# Mutating a nanobody against an SCP2 domain

The target is an SCP2 domain-containing protein from a Gammaproteobacteria bacterium, possibly just one domain of it.

Target sequence: MTRDECREELRKNFFAAAATEYDVFIGLTVQDQQLCCHVSGEGIDFVTNPPDVNFSFKSWEAVWGLLLGDMDPIAAFMAGQFRSDGYLTLLFLVLAIFRSPNRPQIPD

Starting nanobody: QVQLVESGGGLVQAGGSLRLSCAVSGRTDDGYLHGWFRQAPGKEREFVAGILLLVDYLYVADSAKGRFTISRDNAKNSVYLQMDSLKPEDTALYYCAALDLNRKYSRRFSDLNAYWGQGTQVTVSS

Backbone model:
């Protein structure tokens, strides 16, 4: 999985209704590559701004598995699958956006 | 300072049940992850179950799903692990933990401010 493939998966699965009450820049980093997600009630944009919090991962597959898959965030953190430079609890808010049970089904 | 005291371990036959208790003393808030961990001899410590009220997080490891239930009693400031349908593979030293996730900076798990109990032994005979 490439950065661009992961970006498009995040865009497709973004649930704006879950994001209405905040405006934040989330960094997702793999080695030399980064996605900076500007998340707000208006939507998700991918920008070059410095993030408010950055999560560093071993692979883009790990980013996908955490945000859109079934990886447990705490178990993954304990296994060293990612690192954080801010409040770890912000990750749970991000997961609510992408894993929300009220998220509309996206037709293929 | 947070102090954790486990109880409820013991010897039980396969298929039996135990309820582990963790008495929490000191200040914690909804941003603390309360969890149960276990370590069998010669194995690495395993995250078994966790609860984090701030974000409605609930976790049970795949090896224990459908058999173990974590809960919290705010009035008694206690965390519980209900263990049903116990198997010999569940034999381990069980630890209660409280992990402070309110820190602004956490690079990796070993950097977390974590409090651990001394553990309670669970032995499941076949």
């Amino acid at each position: 999985m490439t950065r661009d493939e992961c970006r498009e998966e995040l865009r497709k699965n973004f649930f704006a209704a879950a994001a209405t009450e905040y405006d934040v820049f989330i960094g997702l980093t793999v080695q030399d590559q980064q996605l900076c997600c500007h998340v707000s009630g208006e939507g998700i944009d991918f920008v070059t701004n410095p993030p408010d919090v950055n999560f560093s991962f071993k692979s883009w597959e790990a980013v996908w598995g955490l945000l859109l898959g079934d990886m447990d965030p705490i178990a993954a953190f304990m296994a060293g699958q990612f690192r954080s430079d801010g409040y770890l609890t912000l990750l749970f808010l991000v997961l609510a956006i992408f894993r929300s049970p009220n998220r509309p089904q996206i037709p293929d | 300072q947070v102090q954790l005291v486990e109880s409820g371990g013991g010897l039980v036959q396969a298929g039996g049940s135990l309820r582990l208790s963790c008495a929490v003393s000191g200040r914690t808030d909804d941003g603390y992850l309360h969890g149960w961990f276990r370590q069998a001899p010669g194995k690495e410590r395993e995250f078994v179950a966790g609860i984090l009220l701030l974000v409605d997080y609930l976790y049970v490891a795949d090896s224990a799903k459908g058999r173990f239930t974590i809960s919290r009693d705010n009035a008694k400031n206690s965390v519980y692990l209900q263990m049903d349908s116990l198997k010999p593979e569940d034999t381990a030293l069980y630890y209660c933990a409280a992990l402070d996730l309110n820190r602004k900076y956490s690079r990796r798990f070993s950097d977390l401010n974590a409090y651990w109990g001394q553990g309670t032994q669970v032995t499941v005979s076949s």

The site is a largely hydrophobic helical surface that includes target Ile74, Phe77, Met78 and Phe92, bordered by the polar Asp72, Arg83, Ser84 and Asp85. The binder, a 126-residue nanobody, meets it with framework residues and its three variable loops, CDR1 to CDR3. Numbering runs sequentially along each chain and follows no antibody scheme.

Nothing here has been tested at the bench: all structures and effects on binding are computed. Each mutant is compared with the working design, the best so far, which at first is the starting nanobody.

## Tyr59→Asn + Lys104→Arg

What follows from a small amide in CDR2 and a different cation in CDR3?

Prediction: The mutant scores below the working design. Binder Tyr59 lies against target Asp72, and Lys104 against target Tyr87, but the mutant has no reliable pose. Losing the ring is the larger chemical change, though either mutation could be responsible.

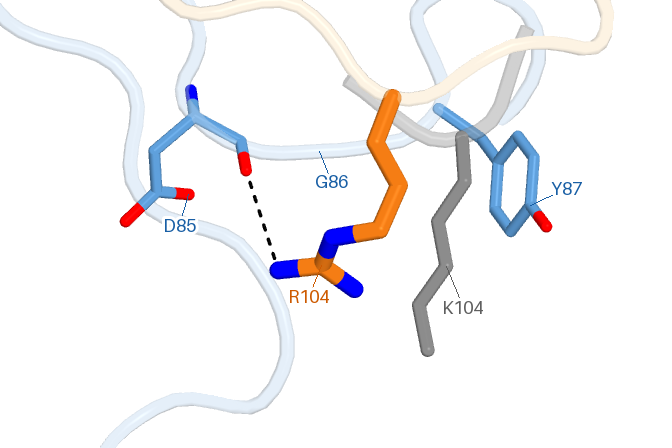
Lys104→Arg beside target Asp85, Gly86 and Tyr87, with the old side chain gray, the new one orange and target residues blue. Each close-up shows one of several predicted models, with close polar atoms joined by dashes; some don't hold up in repeat predictions, and the text doesn't count them.

## Tyr59→Arg

How does arginine fare next to target Asp72?

Prediction: It underperforms badly in silico. A salt bridge might seem possible, yet the model cannot place the binder with confidence. The tyrosine's flat ring probably matters more here than an opposite charge.

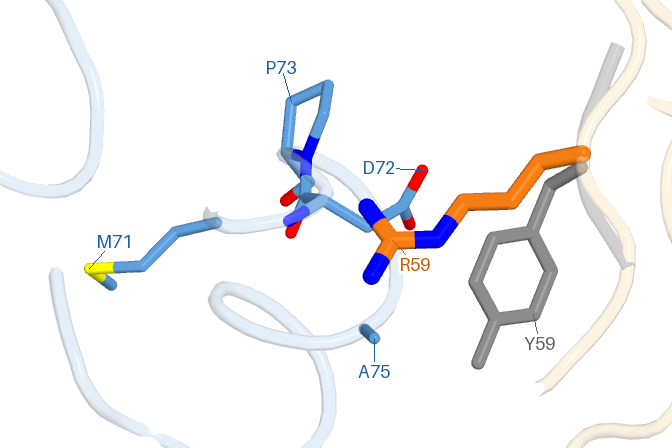
Tyr59→Arg, overlaid on the working design's pose, near target Asp72, Pro73 and Ala75.

## Leu33→Lys + Lys104→Arg

What happens with lysine in CDR1 and arginine in CDR3?

Prediction: The pair scores far below the working design. Binder Leu33 rests on target Ile74 and Lys104 on target Tyr87, whereas the mutant's placement is uncertain. Burying a charge against isoleucine is plausibly costly, but neither mutation is tested alone.

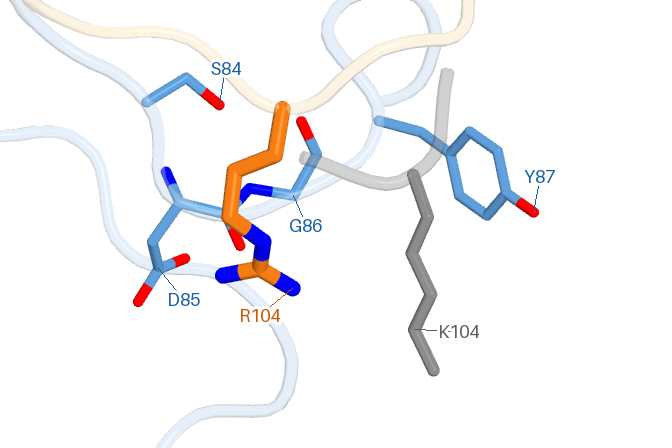
Lys104→Arg, overlaid on the working design's pose, near target Ser84, Asp85 and Tyr87.

## Leu112→Arg

Can arginine stand in for this CDR3 leucine?

Prediction: The mutant underperforms in silico. Binder Leu112 sits against target Phe77, and with arginine no dependable pose emerges. Arginine can stack on aromatic rings, but this spot seems to prefer leucine's compact, nonpolar shape.

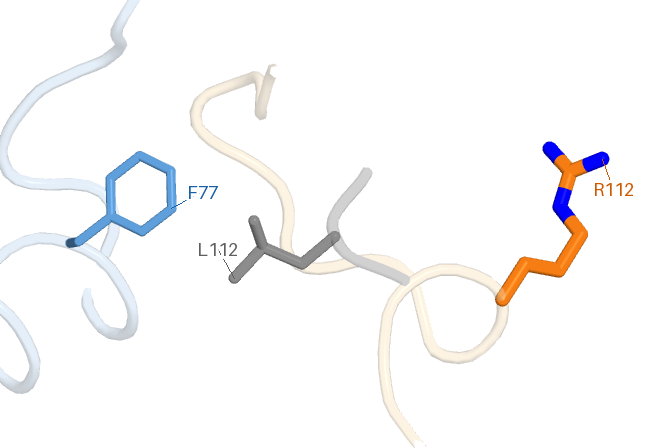
Leu112→Arg, overlaid on the working design's pose, beside target Phe77.

## Tyr59→Lys + Leu101→Ile

What does lysine in CDR2 do alongside a leucine isomer in CDR3?

Prediction: The mutant falls far below the working design. Binder Tyr59 contacts target Asp72, while Leu101 grazes target Ile74, Tyr87, Leu88 and Thr89. The mutant cannot be placed reliably. This echoes Tyr59→Arg, although the isoleucine may contribute.

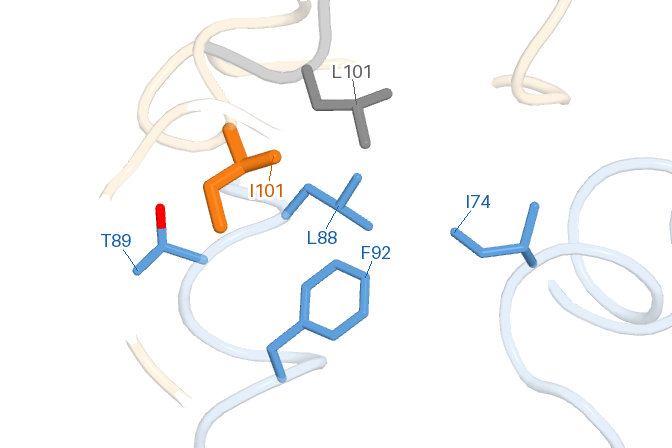
Leu101→Ile among target Ile74, Leu88, Thr89 and Phe92.

## Arg103→Thr + Ser106→Ala

What comes of trimming two CDR3 side chains?

Prediction: This mutant outperforms the working design in silico and replaces it, so both mutations carry forward. Binder Arg103 brushes target Gly86 and Tyr87; threonine keeps only Gly86. Binder Ser106 brushes target Phe77, Ser84 and Gly86; alanine keeps the last two. These faint contacts do not explain the gain, and neither mutation can be credited alone.

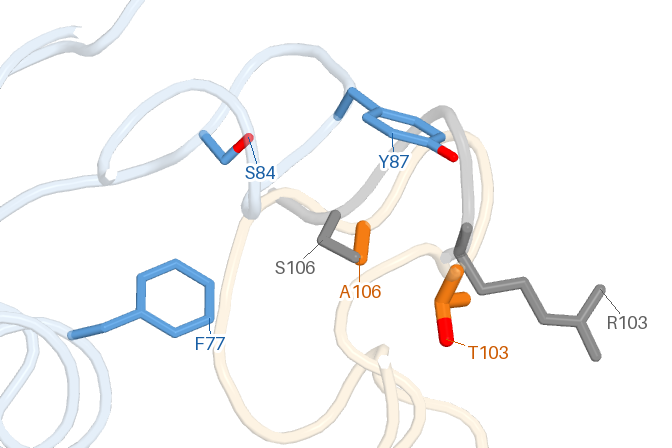
Arg103→Thr + Ser106→Ala near target Phe77, Ser84 and Tyr87.

## Asn102→Phe + Leu112→Gly

What if CDR3 gains a ring at one position and loses a side chain at another?

Prediction: The result scores far below the working design. Binder Asn102 hydrogen-bonds to target Thr89, and Leu112 covers target Phe77. Phenylalanine's side chain cannot hydrogen-bond that way and glycine has none to pack, so either could explain the lack of a trustworthy pose.

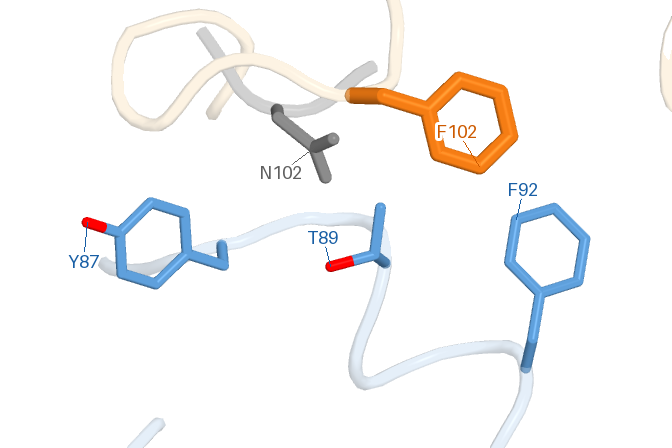
Asn102→Phe near target Tyr87, Thr89 and Phe92.

## Leu54→Ile + Leu112→Phe

How do two swaps between hydrophobic residues fare?

Prediction: Together they underperform in silico. In CDR2, binder Leu54 just reaches target Thr89, while isoleucine makes no consistent contact. Phe112 lies against target Phe77 as the leucine does. The ring can evidently be accommodated, but which swap carries the cost is unresolved.

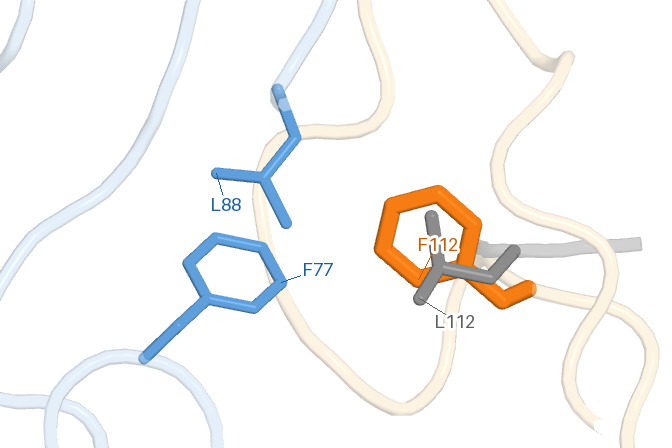
Leu112→Phe beside target Phe77 and Leu88.

## Tyr59→Gln + Leu101→Val

What is the effect of glutamine in CDR2 with valine in CDR3?

Prediction: The mutant scores well below the working design, a large drop. There, binder Tyr59 lies against target Asp72 and Ala75, and Leu101 against target Ile74. Both replacements offer less nonpolar surface, which may be why no convincing pose is found.

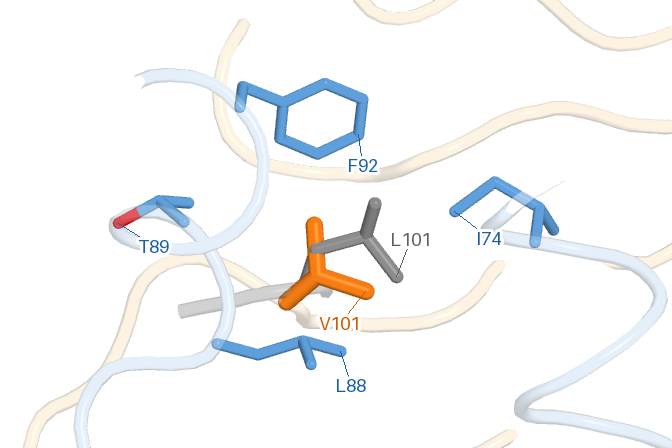
Leu101→Val among target Ile74, Leu88, Thr89 and Phe92.

## Leu33→Tyr + Leu112→Phe

What happens when aromatic rings replace two leucines?

Prediction: The mutant underperforms heavily in silico. Binder Leu33 lightly touches target Ile74 and Met78, and Leu112 meets target Phe77; the mutant's pose is uncertain. Since Phe112 keeps its contact when paired with Ile54, suspicion falls on Tyr33, without proof.

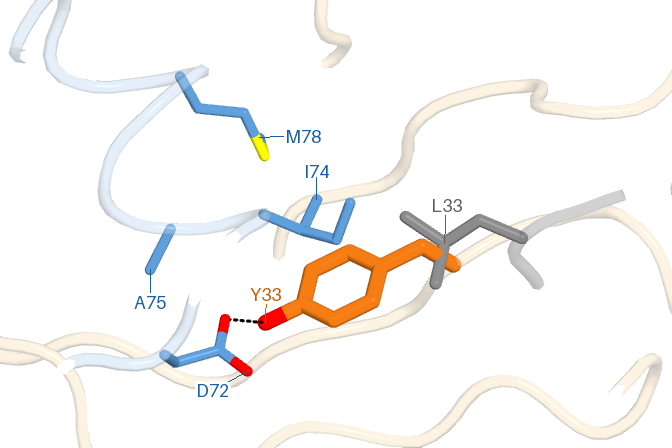
Leu33→Tyr near target Asp72, Ile74, Ala75 and Met78.

## Leu54→Asp

How does an acidic residue do at this CDR2 position?

Prediction: It scores below the working design. The leucine's light touch on target Thr89 disappears, and aspartate finds no lasting partner. Elsewhere, binder Leu99 gains target Met78, but Phe37 loses it and Tyr57 loses target Pro73. Even a marginal residue may help set how others sit.

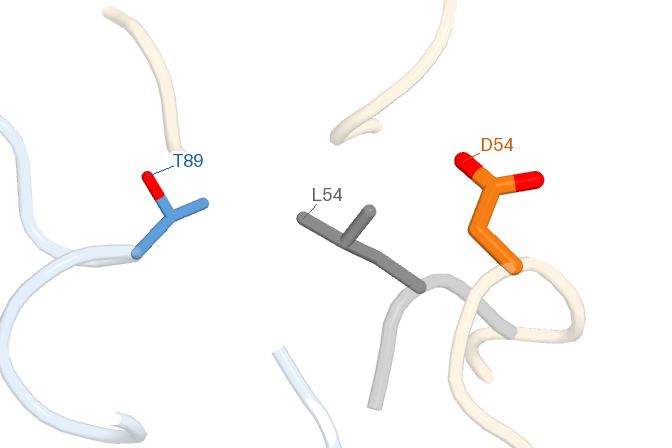
Leu54→Asp beside target Thr89.

## Leu33→Gln + Leu101→Phe

What follows when one leucine turns polar and another aromatic?

Prediction: The combination scores far below the working design. Binder Leu33 skims target Ile74 and Met78, and Leu101 presses on Ile74; the mutant has no credible pose. Changing two neighbors of the same isoleucine may spoil the fit, though their effects cannot be separated.

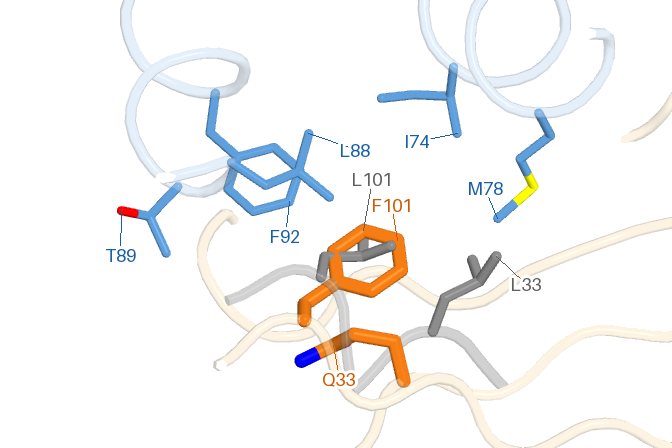
Leu33→Gln + Leu101→Phe around target Ile74, Met78, Thr89 and Phe92.

## Tyr57→Thr

What does a small hydroxyl residue do in place of this CDR2 tyrosine?

Prediction: The mutant outperforms the working design by a wide margin in silico and takes its place. Binder Tyr57 hydrogen-bonds to target Asp72 and packs against Asp72, Pro73, Ile74 and Phe92. Thr57 instead hydrogen-bonds to and rests against target Arg103, and the pose shifts.

Binder Leu33 and Phe37 now pack against target Ile74. Phe47 trades target Ala75 and Met78 for Asp72, and Val55 leaves target Phe92. Binder Tyr59 takes over the old ring's contacts with target Pro73, Ile74 and Phe92. Despite its many contacts, Tyr57 may have been holding the nanobody in a less favorable position.

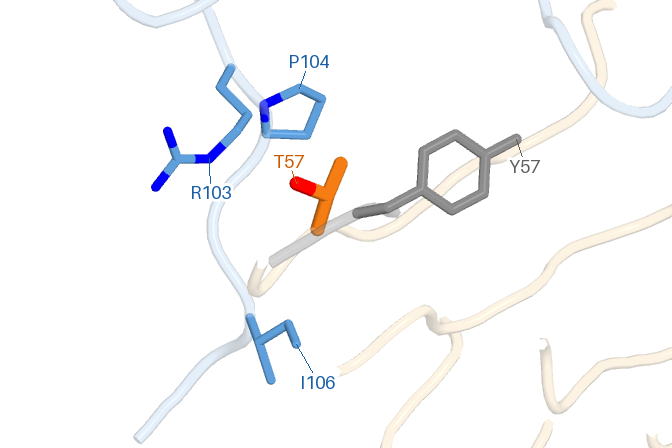
Tyr57→Thr, with the earlier binder overlaid on the mutant's pose, near target Arg103, Pro104 and Ile106.

## Leu101→Thr

Can threonine also serve in place of this CDR3 leucine?

Prediction: It scores far below the working design. In the shifted pose, binder Leu101 packs against target Phe92; with threonine, the pose becomes unreliable. A shorter, polar side chain probably cannot supply leucine's fit against the ring.

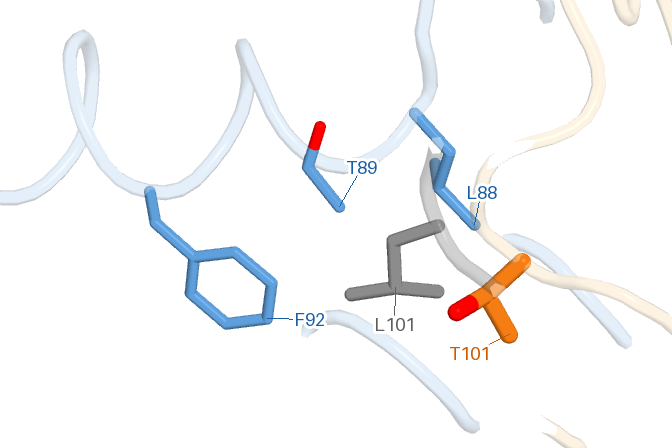
Leu101→Thr near target Leu88, Thr89 and Phe92.

## Leu33→Val + Tyr59→Ile

How do two β-branched hydrophobic residues fare?

Prediction: They underperform severely in silico. Binder Leu33 contacts target Ile74, and Tyr59 spans target Pro73, Ile74 and Phe92. The model cannot settle on a pose for the mutant. Nonpolar character alone seems insufficient at one or both positions, where reach and shape may count.

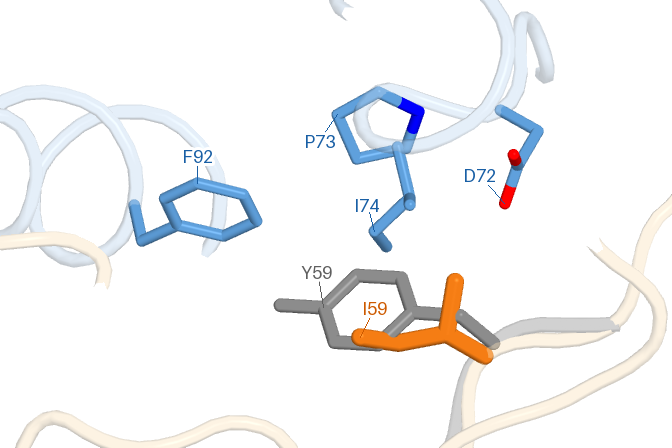
Tyr59→Ile, overlaid on the working design's pose, near target Asp72, Pro73, Ile74 and Phe92.

## Phe109→His

What changes with a smaller, more polar ring in CDR3?

Prediction: The mutant drops far below the working design. Binder Phe109 packs against target Phe77 and Met78, while histidine keeps only Met78. Binder Phe37 loses target Ile74, Phe47 loses Asp72 and Leu54 loses Leu93. Phe47 returns to target Ala75 and Met78, and Val55 to Phe92, as before Tyr57→Thr. The larger, nonpolar ring apparently helps hold the shifted arrangement.

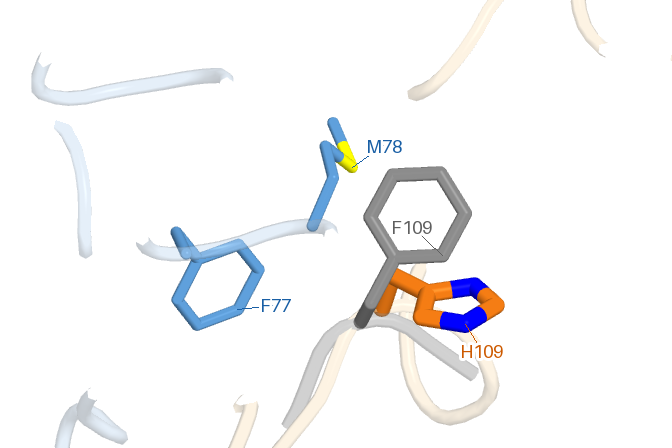
Phe109→His beside target Phe77 and Met78.

## Asn102→Pro

What does proline do at this CDR3 position?

Prediction: It underperforms sharply in silico. The hydrogen bond from binder Asn102 to target Thr89 is lost, and proline lies against target Leu93 in a different pose. Like the phenylalanine tried earlier, it lacks a polar side chain; it may also distort the loop.

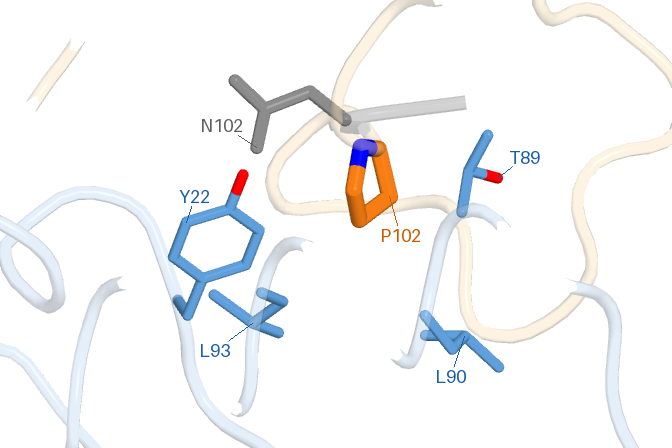
Asn102→Pro, with the earlier binder overlaid on the mutant's pose, near target Tyr22, Thr89, Leu90 and Leu93.

## Leu101→Pro

And what about proline one position earlier?

Prediction: This mutant also scores far below the working design. Binder Leu101 reaches target Phe92, whereas the proline version has no well-defined pose. Proline offers less reach and restricts the backbone, and either could undo the fit.

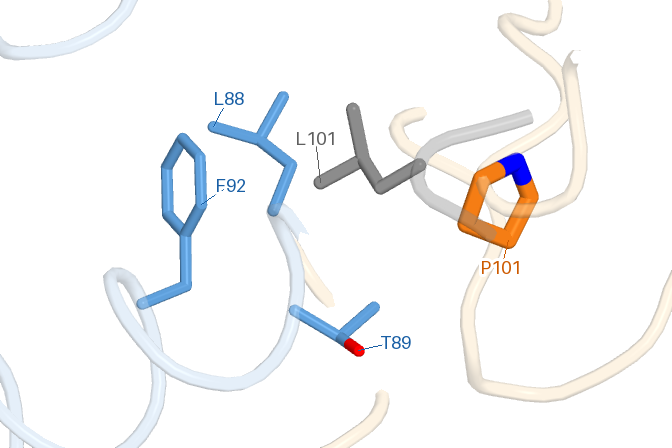
Leu101→Pro, overlaid on the working design's pose, near target Leu88, Thr89 and Phe92.

## The final design

The best design carries Tyr57→Thr + Arg103→Thr + Ser106→Ala. It scores far above the starting nanobody, and its interface is predicted with confidence.

Final sequence: QVQLVESGGGLVQAGGSLRLSCAVSGRTDDGYLHGWFRQAPGKEREFVAGILLLVDTLYVADSAKGRFTISRDNAKNSVYLQMDSLKPEDTALYYCAALDLNTKYARRFSDLNAYWGQGTQVTVSS

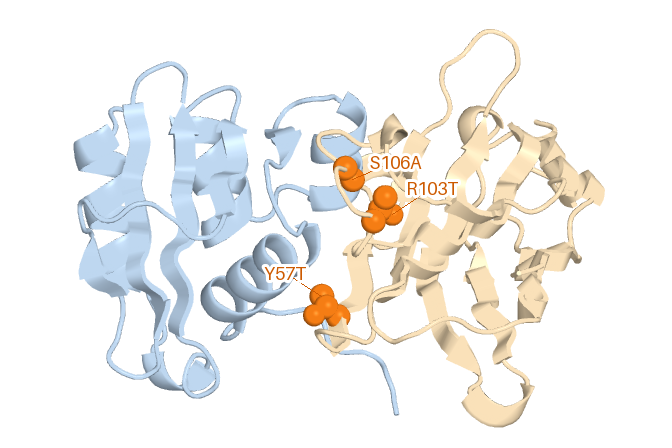
The whole final complex, with the target pale blue, the binder pale orange and side chains that differ from the start as orange spheres.

## What this target wants from a binder

The predictions favor close-fitting hydrophobic side chains over the helices. Binder Phe109 and Leu112 cover target Phe77, while Leu52, Tyr59 and Leu101 meet target Phe92. Leu33, Tyr59 and the framework's Phe37 and Phe47 surround target Ile74, and Leu54 and Val55 reach target Leu93. Single mutations support a large nonpolar ring at binder position 109, tyrosine at 59 and leucine at 54, 101 and 112. The case for Leu33 rests only on paired mutations.

Around this core, the predictions favor a few well-placed polar groups: a small hydroxyl residue at binder position 57 for target Arg103, and asparagine at 102 for target Thr89. Binder Arg107, never varied, makes a backbone hydrogen bond with target Ser84 and a salt bridge with Asp85, though it lies near the like-charged Arg83. Threonine at binder position 103 and alanine at 106 are favored as a pair.

The predictions argue against charges at binder positions 54, 59 and 112, polar replacements at 101 and 109, proline at 101 or 102, and a return to the bulky tyrosine at 57.